A loop phenylalanine, set between a methionine and a pair of glycines, marks this site on the TfoX N-terminal domain-containing protein from Haematobacter. Computation, not experiment, supplies every structure here and every verdict on whether a swap helps binding, hurts it or leaves it alone.

Target sequence: MGEWQGSAMAWETGLEQLLREDMEPFGHFGERRMFGGLAFFRQGNMMAGLISRGIFYRIGKAAAPAALALPGVSPFQMGRMRALGGIVLLGDEAAGDDMIRGDLLAQAIRFTDSLPAK

Starting minibinder: DVEEAERLIREFEELARRIENNPRARNRRNIRRLRRIFRALERVARRLIRRIDRALEDDDGLDEDEDIILIWQFGYYVEVLRLFRRILRRILRQ

Here is the predicted structure of the unmutated complex.
Amino acid sequence: MGEWQGSAMAWETGLEQLLREDMEPFGHFGERRMFGGLAFFRQGNMMAGLISRGIFYRIGKAAAPAALALPGVSPFQMGRMRALGGIVLLGDEAAGDDMIRGDLLAQAIRFTDSLPAK
Amino acid sequence: DVEEAERLIREFEELARRIENNPRARNRRNIRRLRRIFRALERVARRLIRRIDRALEDDDGLDEDEDIILIWQFGYYVEVLRLFRRILRRILRQ
């Protein structure tokens, strides 16, 4: 039986593995599966996660403009809604670049570490 | 609202799959029901977008996890609606 061309999209397991490998040196992260994605939390604050289009990182509004200049980095946008400020999306093809992933993760950890613990 | 959306999505997928995989299921009753489910999904989407628009007006920074999650879940729902619209159009053309 062939796969029916009408199933809802899900995130890429290969990118999930890469992000988990990136995070391992930095200790424990909370995680929450939700509709259409997987989110990771740092001290109770959302830090990063996976959607069908790639990896998002919460780096804060101050850092976002510089990050948007990196290859494959775009505003975090869901559907036709406005971009979420302070969150950037690394597209699934560009997510293969270990240096860009590492840079964005470091920024996300710094930003979420600056937030009150929840 | 998210629970309602998830139920409607499952109903649409099940019925649409049945119609496309089984010629005997392609009948007026099932097609009418499929259209009704899609219209219900569109109504849920409109309610959610109004709620999100209000949330965005009150908070220039979407730093609260729950607002981010709400917008994320709605955005995914919009992508599912685009897929379902394509499926419905495919079915109606036959």

That phenylalanine, target Phe35, meets binder Glu6 and Ile9 of helix 1 and Tyr76 of helix 3. Helix 3 also lays Trp72 against a hydrophobic patch on the target's strands and brings Asp65 to target Arg58 and Lys118. Helices 1 and 3 both reach target Trp4. All swaps are in the binder, and each variant is compared with the working design, the best one so far.

The variant D65L, W72N, Y76F, Y77W is a much poorer predicted binder. It has no reliable pose, so its contacts are unknown. Leucine cannot keep the salt bridges of binder Asp65, and asparagine is too small and polar to cover target Met34, Met46, Ile51 and Phe56 as Trp72 does. Either loss may contribute.

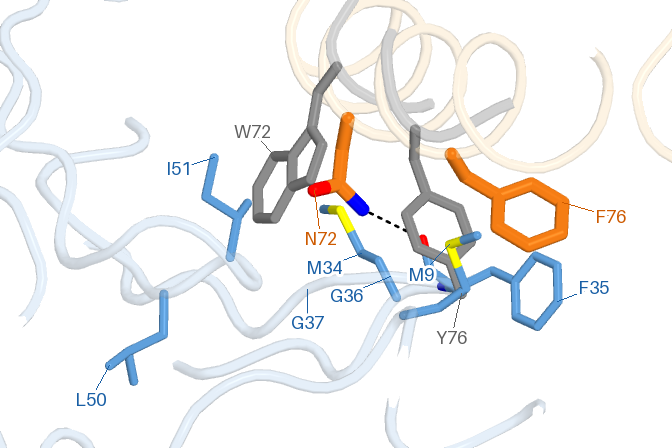
W72N and Y76F near target Met34, Phe35 and Ile51, with old side chains gray, new ones orange and target residues blue. These views use one predicted model apiece and draw its polar contacts as dashes; the text counts only contacts that most of the models share.

Together, E6H, L56F, D60T and F74L are computed to be unfavorable. The original side chains meet target Phe35, Arg82, Lys61 and Met81, respectively. Threonine cannot preserve the loop's salt bridge to target Lys61, but the variant's placement is too uncertain to assign a cause.

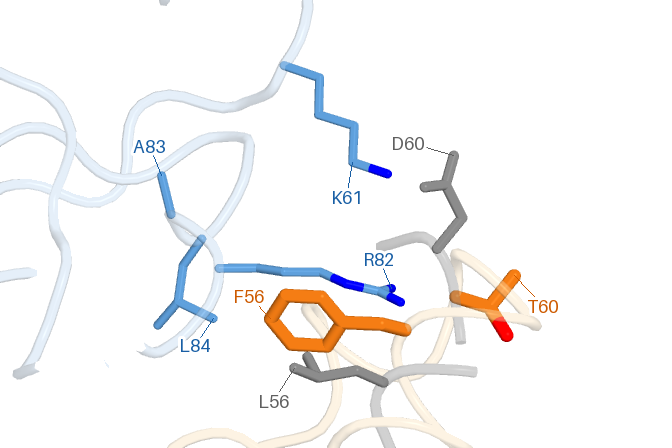
L56F and D60T beside target Lys61, Arg82 and Leu84.

E3R, E6R, D60P and R82E give a poorer predicted binder, again without a dependable pose. Proline removes the charge that pairs binder Asp60 with target Lys61 and may constrain the loop, though its effect is not isolated.

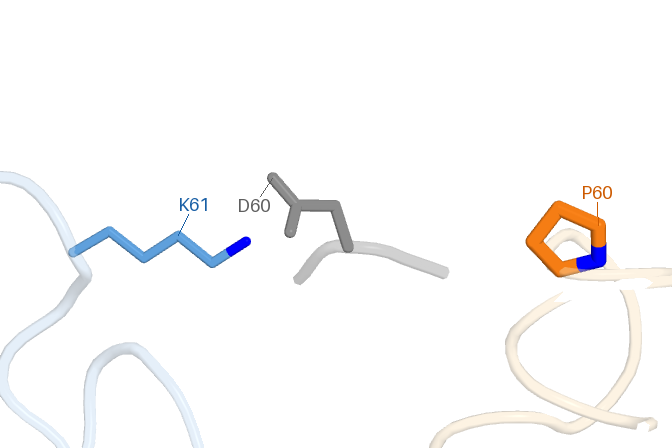
D60P near target Lys61, with the variant laid onto the earlier pose.

D65Q alone leaves predicted binding about the same. Glutamine gives up the salt bridges to target Arg58 and Lys118, but hydrogen-bonds to Arg58, keeps the bond to the Met46 backbone and adds one to the Gly44 backbone. A negative charge therefore seems dispensable here. The starting sequence remains the working design.

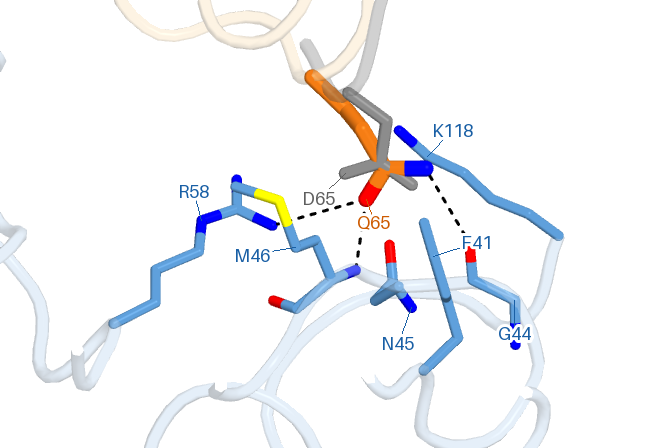
D65Q among target Gly44, Met46, Arg58 and Lys118.

Combining E4R, E57R, D65Q and I71V yields a much better predicted binder, and all four swaps enter the working design. Binder Gln65 again bonds to target Gly44, Met46 and Arg58, while Val71 covers target Met81 and Leu84 as isoleucine did. Neither new arginine makes a lasting contact, although binder Asp63 gains a salt bridge to target Lys61. Since D65Q alone is neutral, the gain presumably needs at least one other swap, but the contacts do not reveal which.

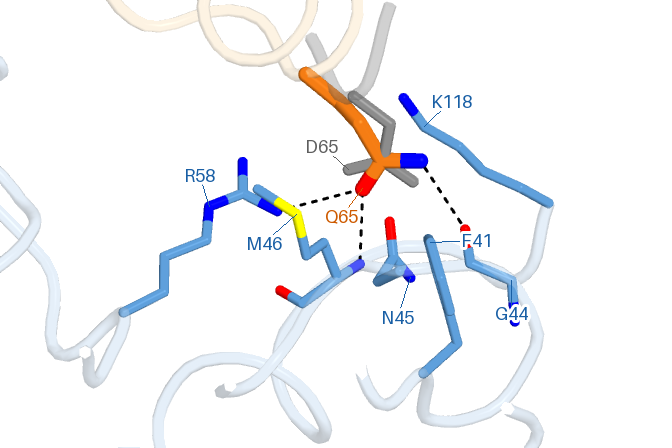
D65Q with target Gly44, Asn45, Met46 and Arg58.

A55I, in helix 2, is computed to be unfavorable. Neither side chain steadily touches the target. Elsewhere, helix 1 regains packing on target Phe35 but loses hydrogen bonds to target Trp4 and Ala8, suggesting that the extra bulk acts indirectly through the binder's helices.

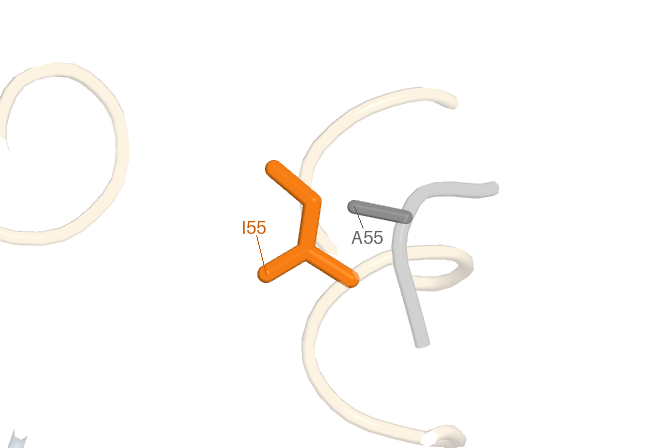
A55I, with no target residue near enough to draw.

With E13G, L62V, Q65Y and I87V, the design is a much poorer predicted binder and cannot be placed with confidence. Glycine removes the side chain joining binder Glu13 to target Trp4 and Ala8 and may weaken helix 1. Tyrosine may also fit badly where Gln65 bonds to the target backbone.

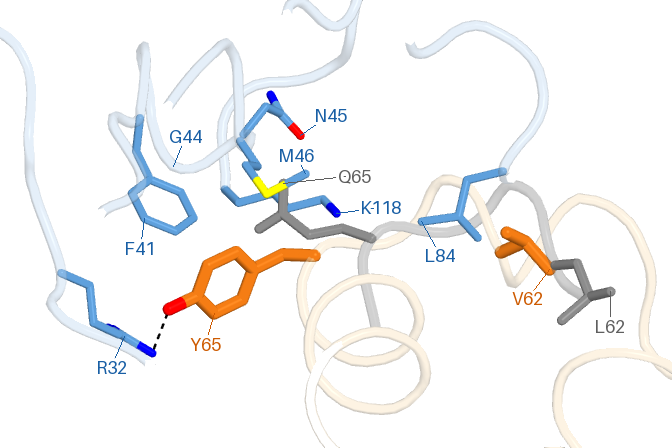
Q65Y and L62V near target Gly44, Met46 and Leu84.

R17Y, D59Q, L62E and G75R are computed to be strongly unfavorable. The binder shifts, with Glu62 reaching target Lys61 and Phe111, and Arg75 lying against target Met78. Meanwhile, binder positions 17 and 20 lose their hold on target Trp4. The new contacts apparently do not compensate for the disturbance.

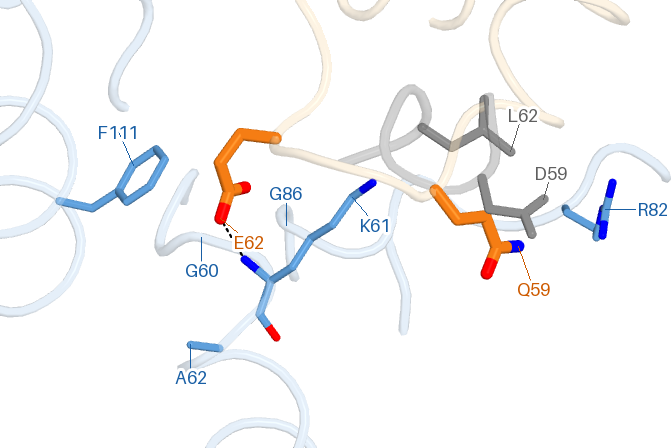
L62E and D59Q near target Lys61, Arg82 and Phe111, with the old binder laid onto the new pose.

Q65N is computed to be roughly neutral, and glutamine stays. The shorter amide loses the bond to target Arg58 and the packing on Asn45 and Met46, yet still bonds to the Gly44 and Met46 backbone. Aspartate, glutamine and asparagine all bond to the target Met46 backbone, which may be this position's main job.

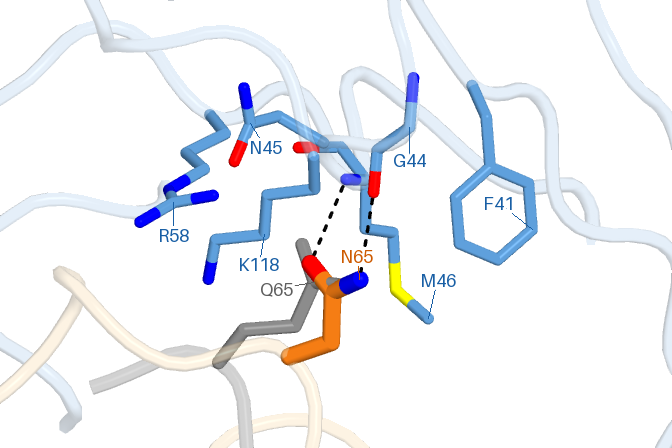
Q65N beside target Gly44, Met46 and Arg58.

The helix 3 swaps G75I, Y76H, I87T and R90T make a much poorer predicted binder. His76 still rests on target Phe35 and Gly36, and Ile75 gains target Phe76. However, the threonines abandon target Trp4, Gln5 and Gly6, and binder Arg17 also leaves Trp4. Release of this N-terminal segment is a plausible cause.

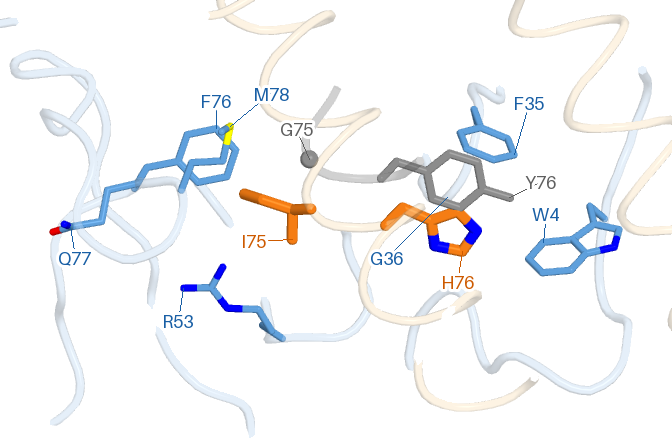
Y76H and G75I near target Phe35, Gly36 and Phe76.

I87H on its own is computed to be unfavorable. Isoleucine lies against target Trp4 and Gly6, whereas the more polar histidine meets target Met1. Binder Phe84 picks up Trp4, but Ala16 and Arg17 lose it. An aliphatic side chain here probably helps seat the target's indole against helix 1.

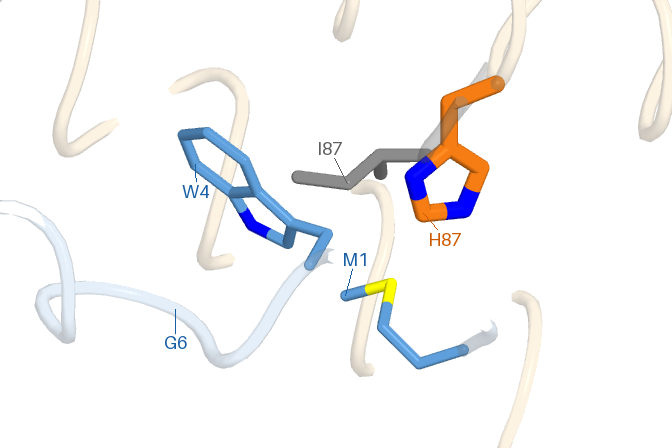
I87H with target Met1, Trp4 and Gly6.

The variant R17Y, Q73M, E79G, R90T is a much poorer predicted binder. The pose moves, and the four positions largely or wholly lose their respective target partners, Trp4, Phe35, Met9 and Gln5. Glycine may additionally loosen helix 3, so no single swap can be blamed.

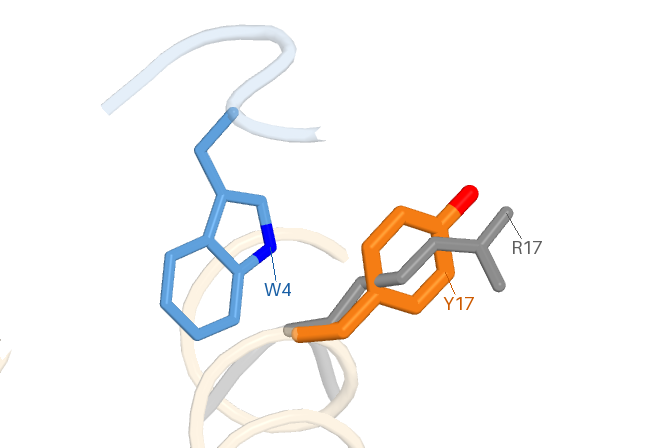
R17Y beside target Trp4, with the old binder laid onto the new pose.

As a set, A40R, D59N, L62I and Q73M are computed to be strongly unfavorable. Binder Ile62 gains packing on target Leu84 and a backbone bond to Gly85, Met73 keeps target Phe35, and the other two positions make no stable contact. Binder Arg90 loses target Gln5 and Ile49 loses target Met81, but these modest changes hardly explain so large a drop.

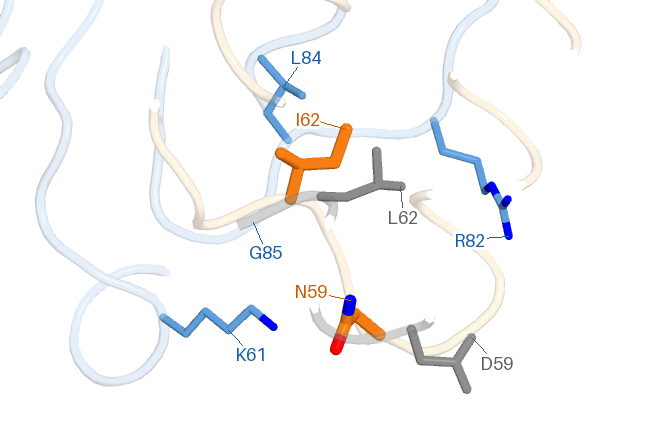
L62I and D59N near target Lys61, Leu84 and Gly85.

E13M, I49Y, Q65Y and W72H produce a much poorer predicted binder whose pose is unresolved. Binder Trp72 spans the hydrophobic patch and bonds to the target Phe35 backbone, and histidine offers much less nonpolar surface. The hydrogen bonds of binder Glu13 and Gln65 are also at risk.

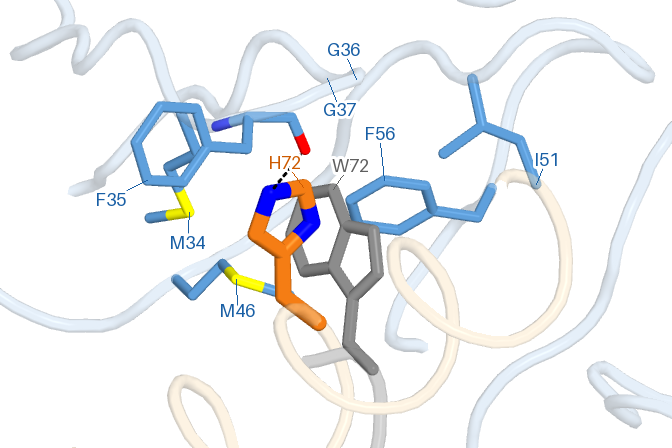
W72H among target Met34, Phe35, Met46, Ile51 and Phe56.

The combination E13Q, V71L, Y76T, L83D is computed to be unfavorable. In a shifted pose, Leu71 retains target Met81 and Leu84, and Asp83 meets target Ser7 and Ala8. Gln13 only grazes target Trp4, however, and Thr76 scarcely reaches target Phe35, whose backbone bond to binder Trp72 disappears. Thinner coverage of these two target aromatics may account for the decline.

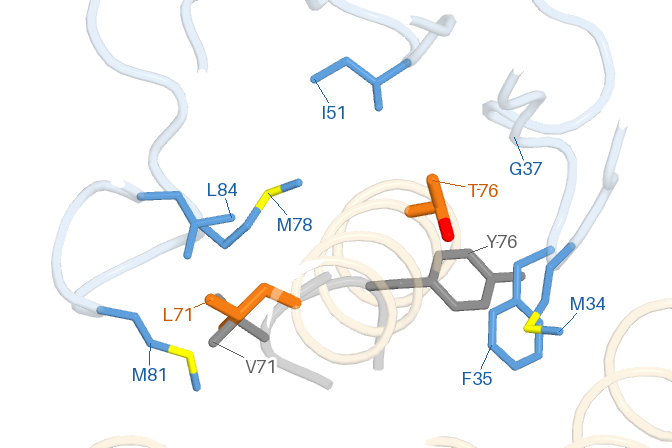
Y76T and V71L near target Phe35, Met81 and Leu84.

F74R gives a better predicted binder and joins the working design. Arginine lies against target Met81 as phenylalanine did, probably using its aliphatic stem while leaving its charge solvated. Elsewhere, binder Asp63 and Glu64 gain salt bridges to target Lys118 and Arg58, and Tyr76 reaches target Met9, while helix 2 withdraws from target Met81. The benefit may thus come from a resettled interface.

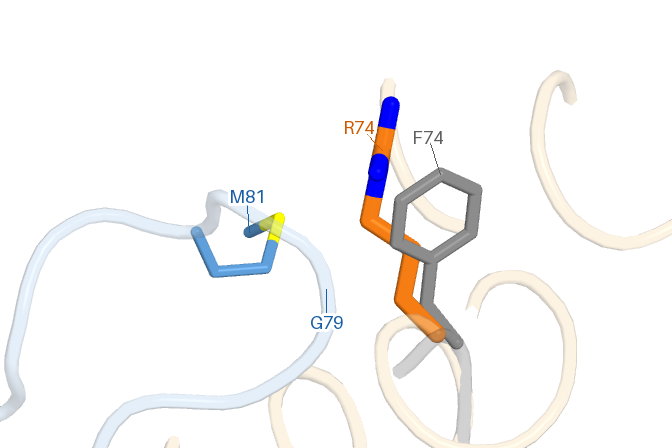
F74R beside target Gly79 and Met81.

V80F is computed to be strongly unfavorable. Both side chains touch target Met9, while neighboring binder Glu79 loses target Met78. The ring may crowd this part of helix 3, although the contacts alone do not explain the size of the penalty.

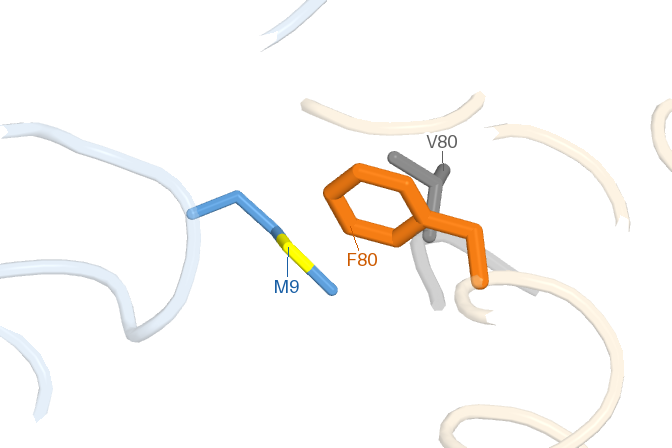
V80F against target Met9.

W72Y makes a much poorer predicted binder. Tyrosine hydrogen-bonds to the backbone of target Met34, Phe35 and Gly37, but no longer covers Ala39, Met46 or Phe56. The added polar bonds apparently cannot replace the broad indole on this nonpolar surface.

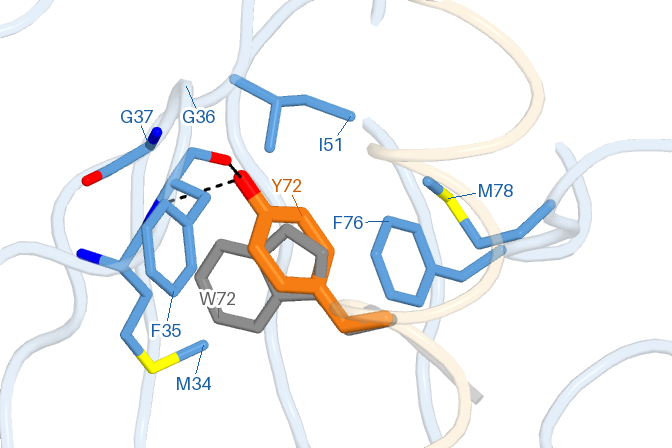
W72Y among target Met34, Phe35, Gly37 and Ile51.

The best design overall carries E4R, E57R, D65Q, I71V and F74R. It is a much better predicted binder than the start, with a confidently modelled interface.

Final sequence: DVERAERLIREFEELARRIENNPRARNRRNIRRLRRIFRALERVARRLIRRIDRALRDDDGLDEQEDIILVWQRGYYVEVLRLFRRILRRILRQ

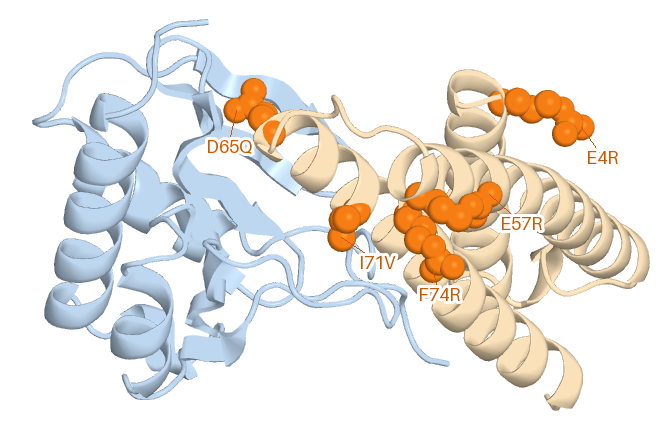
The final complex, with the target pale blue, the binder pale orange and side chains that differ from the start as orange spheres.

The predictions favor an interface carried by helix 3, with tryptophan at binder position 72 covering target Met34, Ala39, Met46, Ile51 and Phe56. Position 65 suits a compact polar side chain that bonds to the target Met46 backbone, and arginine is preferred to phenylalanine at 74. Valine is favored over phenylalanine at 80, beside target Met9, and isoleucine over histidine at 87, beside target Trp4.

Less directly supported are binder Ile68 and Val71 on target Met46, Met81 and Leu84, binder Gln73 and Tyr76 on target Phe35, binder Arg17 on target Trp4, and acidic residues at 63 and 64 facing target Lys118 and Arg58. The predictions argue against shrinking the ring at 72, adding bulk at 55 or 80, and combining swaps that release the target's N-terminal segment.